The starting design is a 117-residue nanobody, modelled with its CDR2 loop against a strand of dynein light chain from Cyclophyllidea. Effects on binding are assessed from computed structures of the complex and ratings of their interfaces, so neither structures nor outcomes are measured.

Target: MMNQRSAYVSDMEPTPRVFMVEKTDFRGKQRSRVMDDIRKCIIDHQSEDGDSQRDLAHDLKEMMDEHYGRYWHVIVGTDYSAFMSYCPGSYIQASYGDLVVLLFRLG

Starting nanobody: EVQLVESGGGLVQPGGSLRLSCAASGGTSSYNRMGWFRQAPGKEREFVAAINIITGFAAYADSVKGRFTISADNSKNTAYLQMNSLKPEDTAVYYCAKQRGLRSYDWGQGTLVTVSS

This is the structural model for those sequences.
């Protein structure tokens, strides 16, 4: 087995298909609930199609608007950058494999 | 560039325990995921566990759930892997990884864990 330095070979690195919450300012019981709701929505929405990512963003927004107040914004993708303002307690970023979802609320 | 210093590997009997540590230093990143992968001889590298060192959220491979626990000390940029009820099939080189970008990781040198009677 040849050892290679692993310092920079990003395209060849496996990305585990696990749900992770990367950043949030939700707190308390609502934090646990919203993480579970997002995880379930992502898992139930597993698809290989690009249209599936747009559908996921819509479904996440509808779920969040219904359960956590109105005017949620959702970004879903695998290679984007984002920076935004948001109301305190209304931000969550999560991942599933290469998929990154970003949810936040302005009002 | 992040440097990863791993420790805690060794030889242990089946049913035993080991605790791995991985300290990250030297770099700064907006990404907070750290984790462990392992590679047994003749097999592909596989995911073991990961934690976001800021949120505390942890994820595990099915093969280690209930036996391994990942934790972090975010003030030290250090992740720990407590491995209990070790089995011979856990024998592998364990690699610490720290996220550098959306799909890129920095990797440690690896530490050998051998579970054998």
């Amino acid at each position: 087995m040849m050892n290679q330095r692993s310092a920079y070979v990003s395209d060849m690195e496996p990305t585990p298909r696990v749900f992770m919450v990367e950043k949030t300012d939700f707190r308390g019981k609502q934090r646990s609930r919203v993480m579970d709701d997002i995880r379930k929505c992502i898992i139930d929405h597993q698809s290989e199609d690009g249209d599936s990512q747009r559908d996921l963003a819509h479904d996440l927004k509808e779920m969040m608007d219904e359960h956590y107040g109105r005017y949620w914004h959702v970004i879903v993708g695998t290679d984007y950058s984002a920076f935004m303002s948001y109301c305190p307690g209304s931000y969550i970023q999560a991942s599933y494999g290469d998929l990154v979802v970003l949810l936040f609320r302005l009002g | 560039e992040v440097q990863l210093v791993e420790s805690g590997g060794g030889l242990v009997q089946p049913g035993g325990s080991l605790r791995l540590s991985c300290a990250a230093s030297g770099g700064t990143s907006s990404y907070n995921r750290m984790g462990w992968f392992r590679q047994a001889p003749g097999k592909e590298r596989e995911f073991v566990a990961a934690i976001n060192i800021i949120t505390g959220f942890a994820a595990y491979a099915d093969s280690v759930k209930g036996r391994f626990t990942i934790s972090a000390d975010n003030s030290k940029n250090t992740a720990y892997l407590q491995m209990n009820s070790l089995k011979p099939e856990d024998t592998a080189v364990y690699y610490c990884a720290k996220q550098r970008g959306l799909r890129s990781y920095d990797w440690g040198q690896g530490t050998l864990v051998t579970v054998s009677s």

Numbering is sequential along each chain and follows no antibody scheme. In CDR2, Phe57 rests on target Phe19, Met20, Val21 and Met35, while Asn52 and Thr55 hydrogen-bond to the strand's backbone. Arg33 of CDR1 forms a salt bridge with target Glu22. Framework residues Phe37 and Phe47 cover target Pro16, and CDR3 reaches target Asp79 and Asp98.

Each candidate makes replacements in the parent sequence, the best nanobody so far, and they are carried forward only if it ranks higher.

## Candidate 1: R33G, A50E, N52Q

Besides its salt bridge, Arg33 contacts target Met20 and hydrogen-bonds to target Ser95. Ala50 grazes target Met20, and Asn52 hydrogen-bonds to target Glu22. The candidate ranks far lower, with no reliable placement. Removing both partners of that glutamate while adding a negative charge nearby is a likely cause.

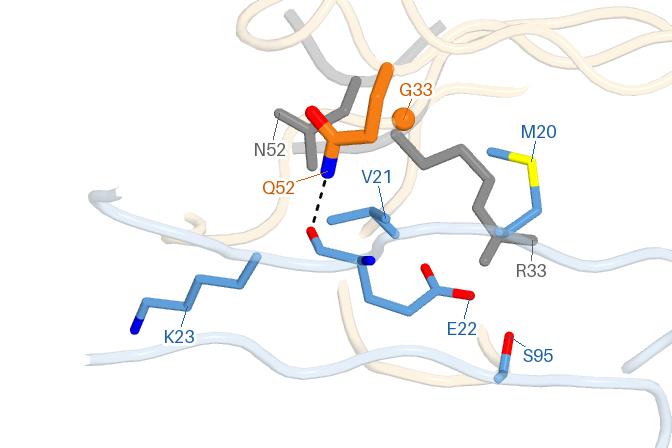
N52Q and R33G near target Met20, Glu22 and Ser95, with old side chains gray, new ones orange and target residues blue. Each close-up shows one of several predicted models, with close polar atoms joined by dashes; a bond that most other predictions lack is treated as absent in the text.

## Candidate 2: R100W, L102M

In CDR3, Arg100 brushes target Ala7 and Tyr8, and Leu102 leans on target Asp79. Predicted binding is much weaker after the replacements. No dependable pose emerges, and the modest original contacts do not explain so large a loss.

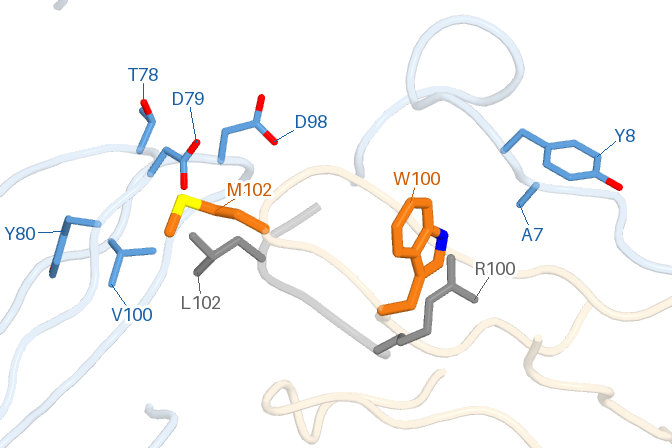
L102M and R100W, with target Ala7, Tyr8 and Asp79.

## Candidate 3: T55I, G101T

Thr55 hydrogen-bonds to the backbone of target Val21 and, through its own backbone, to target Arg31. Gly101 has no lasting contact. The pair is expected to enhance affinity and enters the parent sequence.

Ile55 keeps the Arg31 bond and trades the other for packing against target Val21 and Glu22, while Thr101 makes no stable contact. Nonpolar packing at 55 is the likelier explanation, though the replacements are not tested separately.

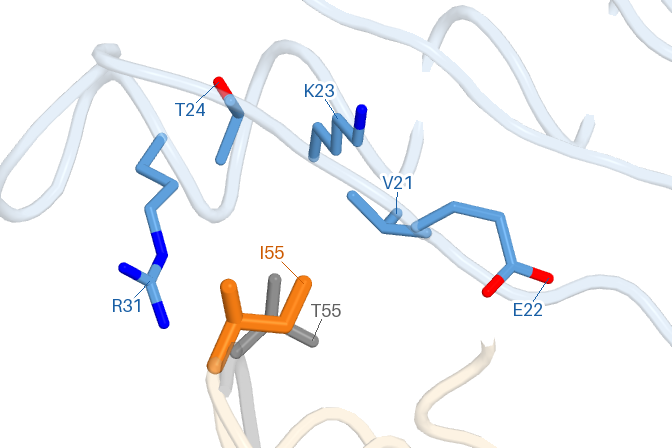
T55I beside target Val21, Glu22 and Arg31.

## Candidate 4: L102M, Y105D

Leu102 now rests on target Val100, and Tyr105 lightly meets target Glu13. The result is a predicted loss. The nanobody shifts, Met102 spreads over target Ser95, Gly97, Asp98 and Val100, and Asp105 finds no regular partner. Wider contact need not be better, and the new aspartate may be repelled by target Glu13.

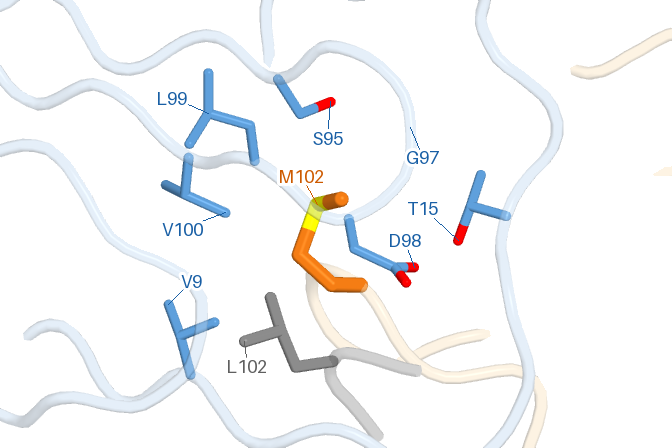
L102M among target Ser95, Gly97, Asp98 and Val100.

## Candidate 5: R33V, F57S, R103Q

Arg33 and Arg103 form salt bridges with target Glu22 and Asp98 respectively, and Phe57 covers the hydrophobic patch around target Phe19. Replacing all three is expected to reduce affinity sharply. The pose becomes uncertain, plausibly because charge pairing and aromatic packing disappear together.

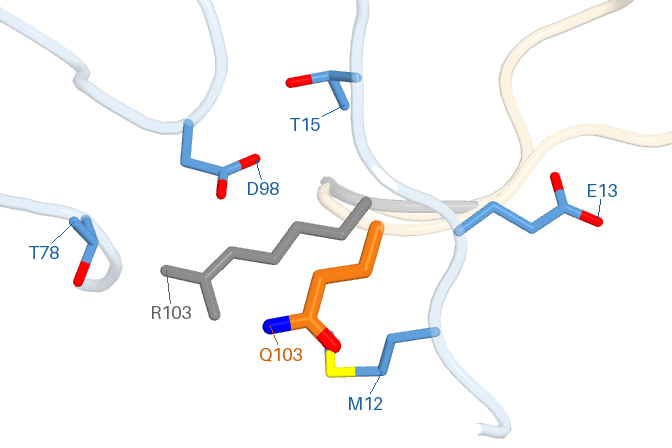
R103Q laid onto the parent's pose, with target Glu13, Thr78 and Asp98.

## Candidate 6: I54E, F57Y

Ile54 has no consistent partner, whereas Phe57 lies on target Phe19, Met20, Val21 and Met35. This candidate ranks higher and becomes the parent sequence.

Tyr57 covers the same residues, and Glu54 is as unengaged as its predecessor, so the contacts leave the gain unexplained. Tyrosine preserves the aromatic ring, and glutamate may suit an exposed position better than isoleucine.

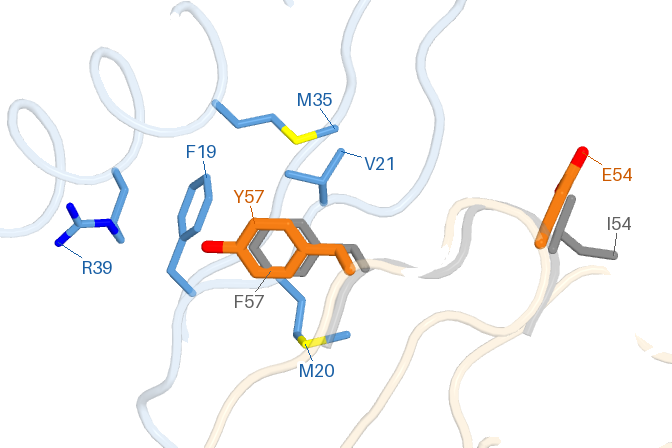
F57Y and I54E, with target Phe19, Met20, Val21 and Met35.

## Candidate 7: I55K, Y57E

Ile55 sits against target Val21, part of the patch under Tyr57. A large predicted loss follows, and the nanobody has no convincing position. Burying charged groups against nonpolar side chains costs them their surrounding water, which probably matters here.

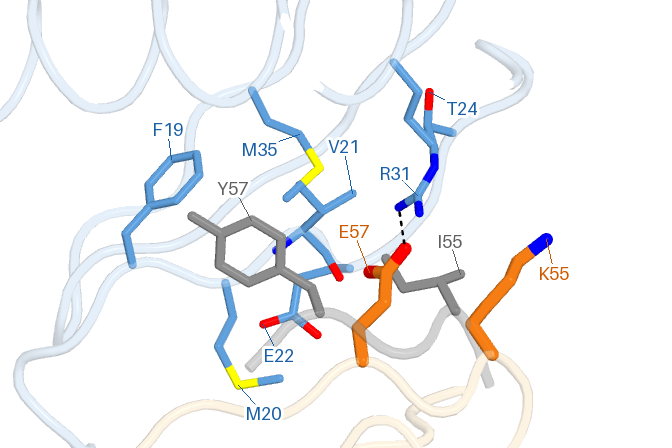
Y57E and I55K near target Phe19, Val21, Arg31 and Met35.

## Candidate 8: E54D, I55L, R103S

Glu54 lacks a regular contact, Ile55 touches target Val21, and Arg103 pairs with target Asp98 and hydrogen-bonds to the backbone of target Thr78. Predicted binding is weaker. Leu55 meets target Val21 and Thr24 but loses the backbone bond to target Arg31, while Ser103 only skims target Glu13. Lost polar contacts at either position could contribute.

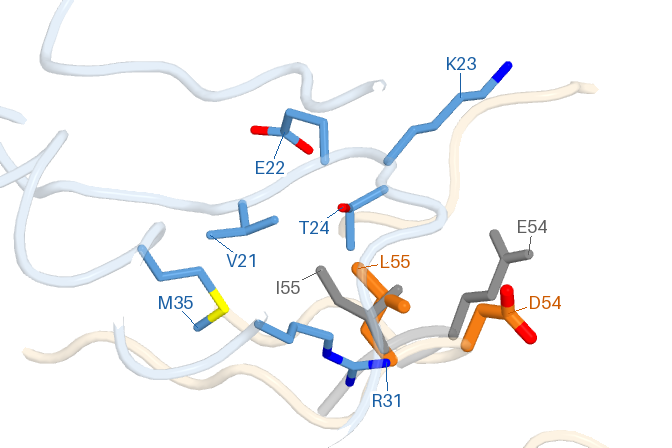
I55L and E54D, with target Val21, Thr24 and Arg31.

## Candidate 9: A50R, I55D

Ala50 is tucked against target Met20, and Ile55 against target Val21. The candidate ranks far below the parent sequence and cannot be placed with confidence. Both replacements bring charge to hydrophobic contacts, and arginine may also be too long for alanine's space.

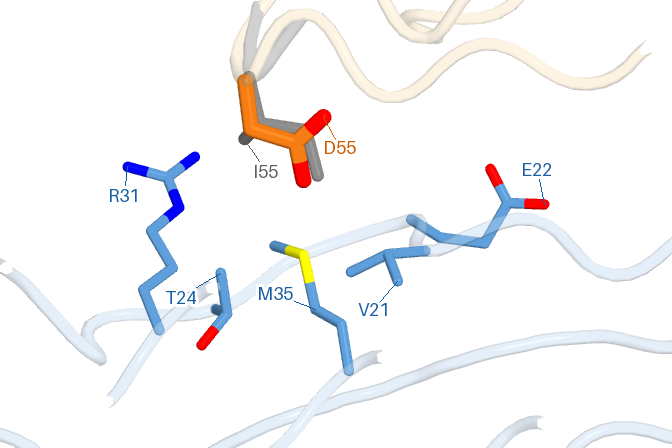
I55D laid onto the parent's pose, near target Val21, Glu22 and Arg31.

## Candidate 10: A50W, N52M, Q99K

Ala50 contacts target Met20, and Asn52 hydrogen-bonds to the backbone of target Glu22, a residue that Gln99 just reaches. Affinity is expected to fall steeply. With no trustworthy pose, the reason is conjecture: tryptophan may crowd the strand, and methionine cannot reproduce asparagine's hydrogen bonding.

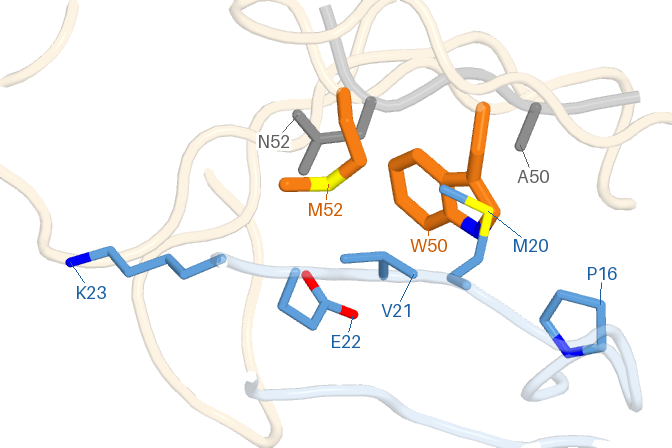
N52M and A50W beside target Met20, Val21 and Glu22.

## Candidate 11: I55G, R103Y, S104N

Ile55 leans on target Val21, Arg103 engages target Thr78 and Asp98, and Ser104 grazes target Glu13. The predicted loss is large, and no clear binding arrangement remains. Glycine removes a packing side chain and may loosen CDR2, while tyrosine cannot maintain a salt bridge.

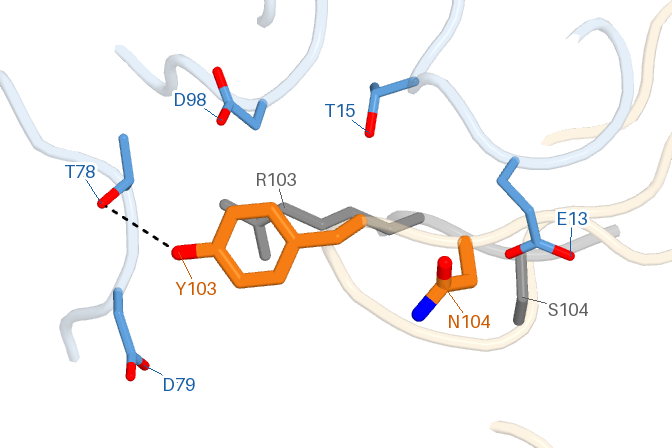
R103Y and S104N, with target Glu13, Thr78 and Asp98.

## Candidate 12: I55V, A58T, Q99L

Ile55 contacts target Val21 and Arg31, Ala58 has no persistent partner, and Gln99 brushes target Glu22. Together the replacements give a predicted gain, and all three are carried forward.

Val55 nestles against target Val21, Lys23 and Thr24 and keeps the backbone bond to target Arg31. Thr58 and Leu99 make no stable contacts, but binder Asn52 gains packing and a further hydrogen bond with target Glu22. The smaller valine may let CDR2 sit closer, although its companions could act indirectly.

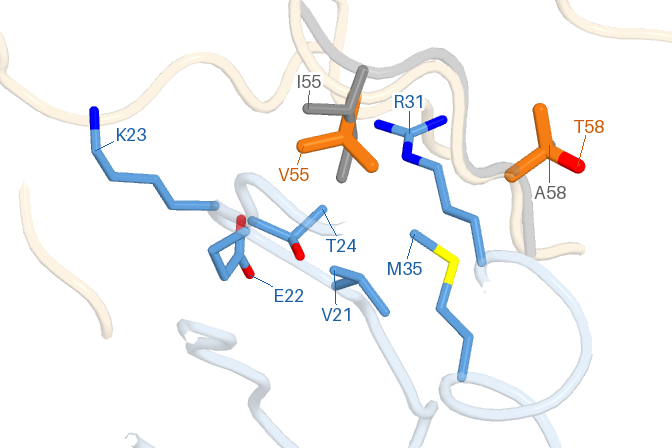
I55V and A58T, with target Val21, Lys23, Thr24 and Arg31.

## Candidate 13: E54W, V55Y

Glu54 holds no steady partner, while Val55 fits against target Val21, Lys23 and Thr24. With aromatic residues at both positions, predicted binding is far weaker and the pose is unresolved. Tyrosine is probably too bulky for valine's site.

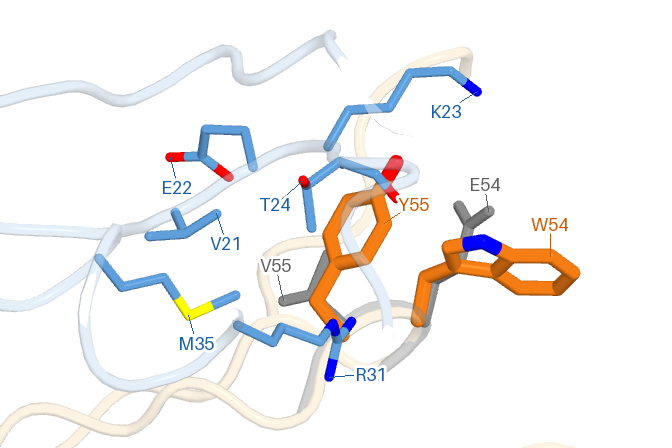
V55Y and E54W laid onto the parent's pose, with target Val21, Lys23 and Thr24.

## Candidate 14: V55L, T58A, R103S

Val55 touches target Val21, Lys23, Thr24 and Arg31, Thr58 has no regular contact, and Arg103 pairs with target Asp98. The candidate ranks about level, so the parent sequence stays.

In a shifted pose, Leu55 meets target Val21 and Thr24, and Ser103 skims target Glu13. Binder Arg33 loses its bond to target Ser95, and Asn52 loses some contact with target Glu22 but bonds to the backbone of target Val21. Binder Ser30 and Tyr31 also pick up target Lys23. These additions may offset the losses, whereas candidate 8, also carrying Leu55 and Ser103, falls below its own parent.

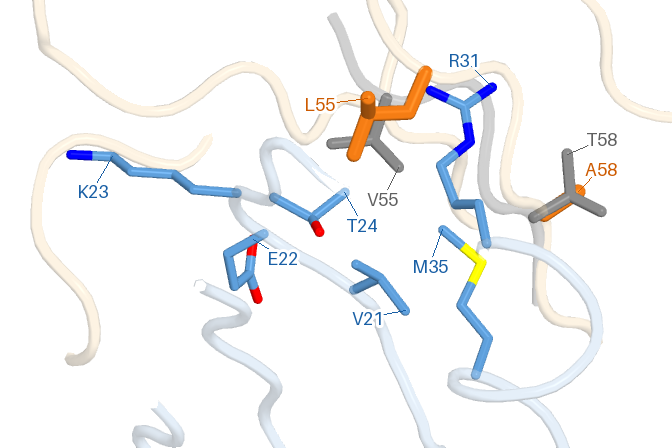
V55L and T58A, with target Val21, Lys23 and Thr24.

## Candidate 15: V55T, Y57F

Val55 lies against target Val21, Lys23 and Thr24, and Tyr57 covers the hydrophobic patch. Restoring their starting residues is expected to reduce affinity greatly.

Thr55 regains its hydrogen bond to the backbone of target Val21 but does not pack against target Thr24, while Phe57 keeps tyrosine's partners. Such small differences hardly explain the size of the loss, though its direction agrees with candidates 3 and 6. An added hydrogen bond does not guarantee a gain.

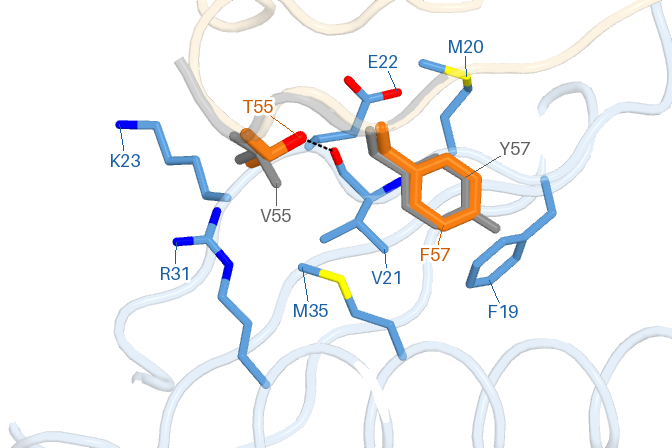
V55T and Y57F beside target Phe19, Val21, Lys23 and Met35.

## Candidate 16: R33W, A59Y, L102W

Arg33 engages target Met20, Glu22 and Ser95, Ala59 touches target Val18, and Leu102 rests on target Val100. This combination ranks much lower and yields no credible pose. Tryptophan cannot supply arginine's charge, and the added rings may overfill the interface.

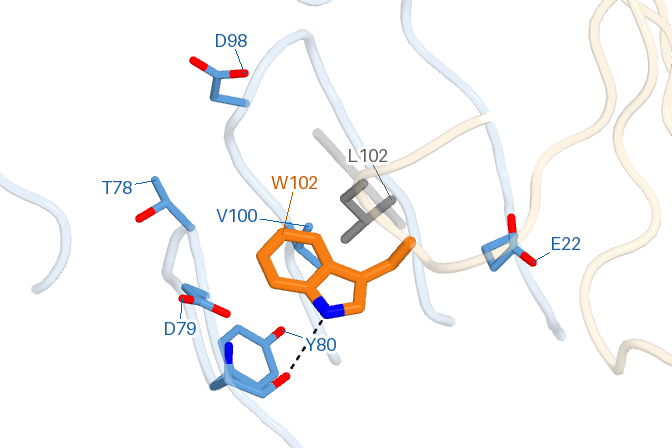
L102W near target Thr78, Asp79 and Val100.

## Candidate 17: T58W, L102K

Thr58 makes no lasting contact, and Leu102 has a nonpolar partner in target Val100. The outcome is a large predicted loss. Lys102 hydrogen-bonds to the backbone of target Thr78 instead, and the nanobody moves. Binder Phe37 and Asn52 find new contacts, but Arg33 lets go of target Met20 and Ser95, and Phe37 of target Pro14, which may outweigh them.

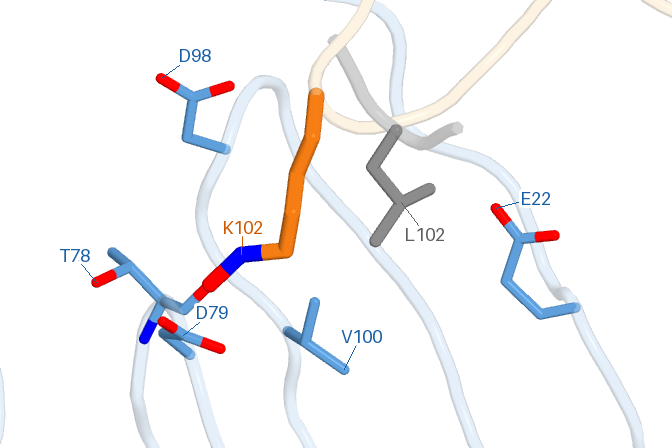
L102K, with target Thr78, Asp98 and Val100.

## Candidate 18: V55R, L99I

Val55 packs along the target strand and bonds through its backbone to target Arg31, while Leu99 has no consistent contact. Predicted binding is much weaker, with no settled placement. Arginine is the likelier cause, bringing a long, positive side chain close to target Lys23 and Arg31.

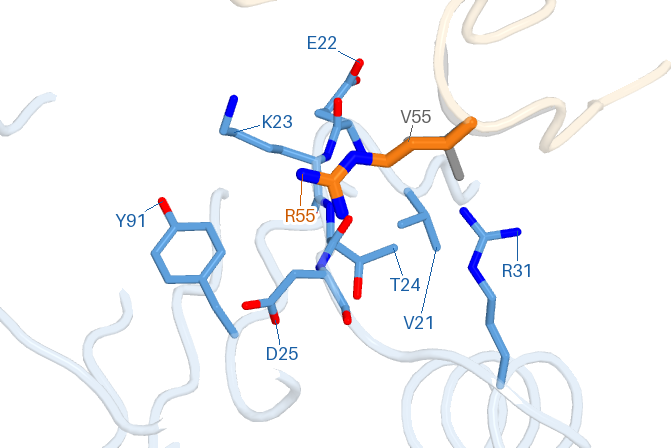
V55R laid onto the parent's pose, near target Val21, Lys23 and Arg31.

## The resulting design

Candidate 12 is the best overall, carrying I54E, T55V, F57Y, A58T, Q99L and G101T relative to the start. It ranks far higher than the starting nanobody, and its interface is predicted with moderate confidence.

Final sequence: EVQLVESGGGLVQPGGSLRLSCAASGGTSSYNRMGWFRQAPGKEREFVAAINIEVGYTAYADSVKGRFTISADNSKNTAYLQMNSLKPEDTAVYYCAKLRTLRSYDWGQGTLVTVSS

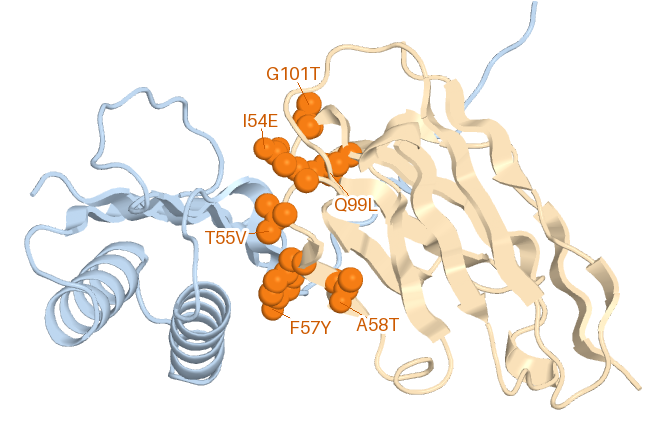
The whole final complex, with the target pale blue, the binder pale orange and side chains that differ from the start as orange spheres.

Because replacements always come in groups, preferences at single positions are inferences. The predictions favor a close fit to the target strand from Phe19 to Thr24. Binder position 55 does best with a compact hydrophobic side chain: valine or isoleucine appears in every improvement, leucine gives mixed results, and candidates introducing a charge, glycine, threonine or tyrosine there rank far lower. Position 57 suits an aromatic ring, tyrosine in the best design, over target Phe19, Met20, Val21 and Met35. Binder Arg33 and Asn52 supply the positive charge and hydrogen bonds that complement target Glu22.

Around this core, the predictions favor keeping binder Ala50 and Ala59 small, Phe37, Phe47 and Trp107 against the target loop containing Pro14 and Pro16, and Leu102 on target Val100. Binder Arg103 pairs with target Asp98, though one candidate holds level without it. The changes to avoid are those that put charge on hydrophobic contacts, add bulk where small residues fit, or strip target Glu22 of its partners.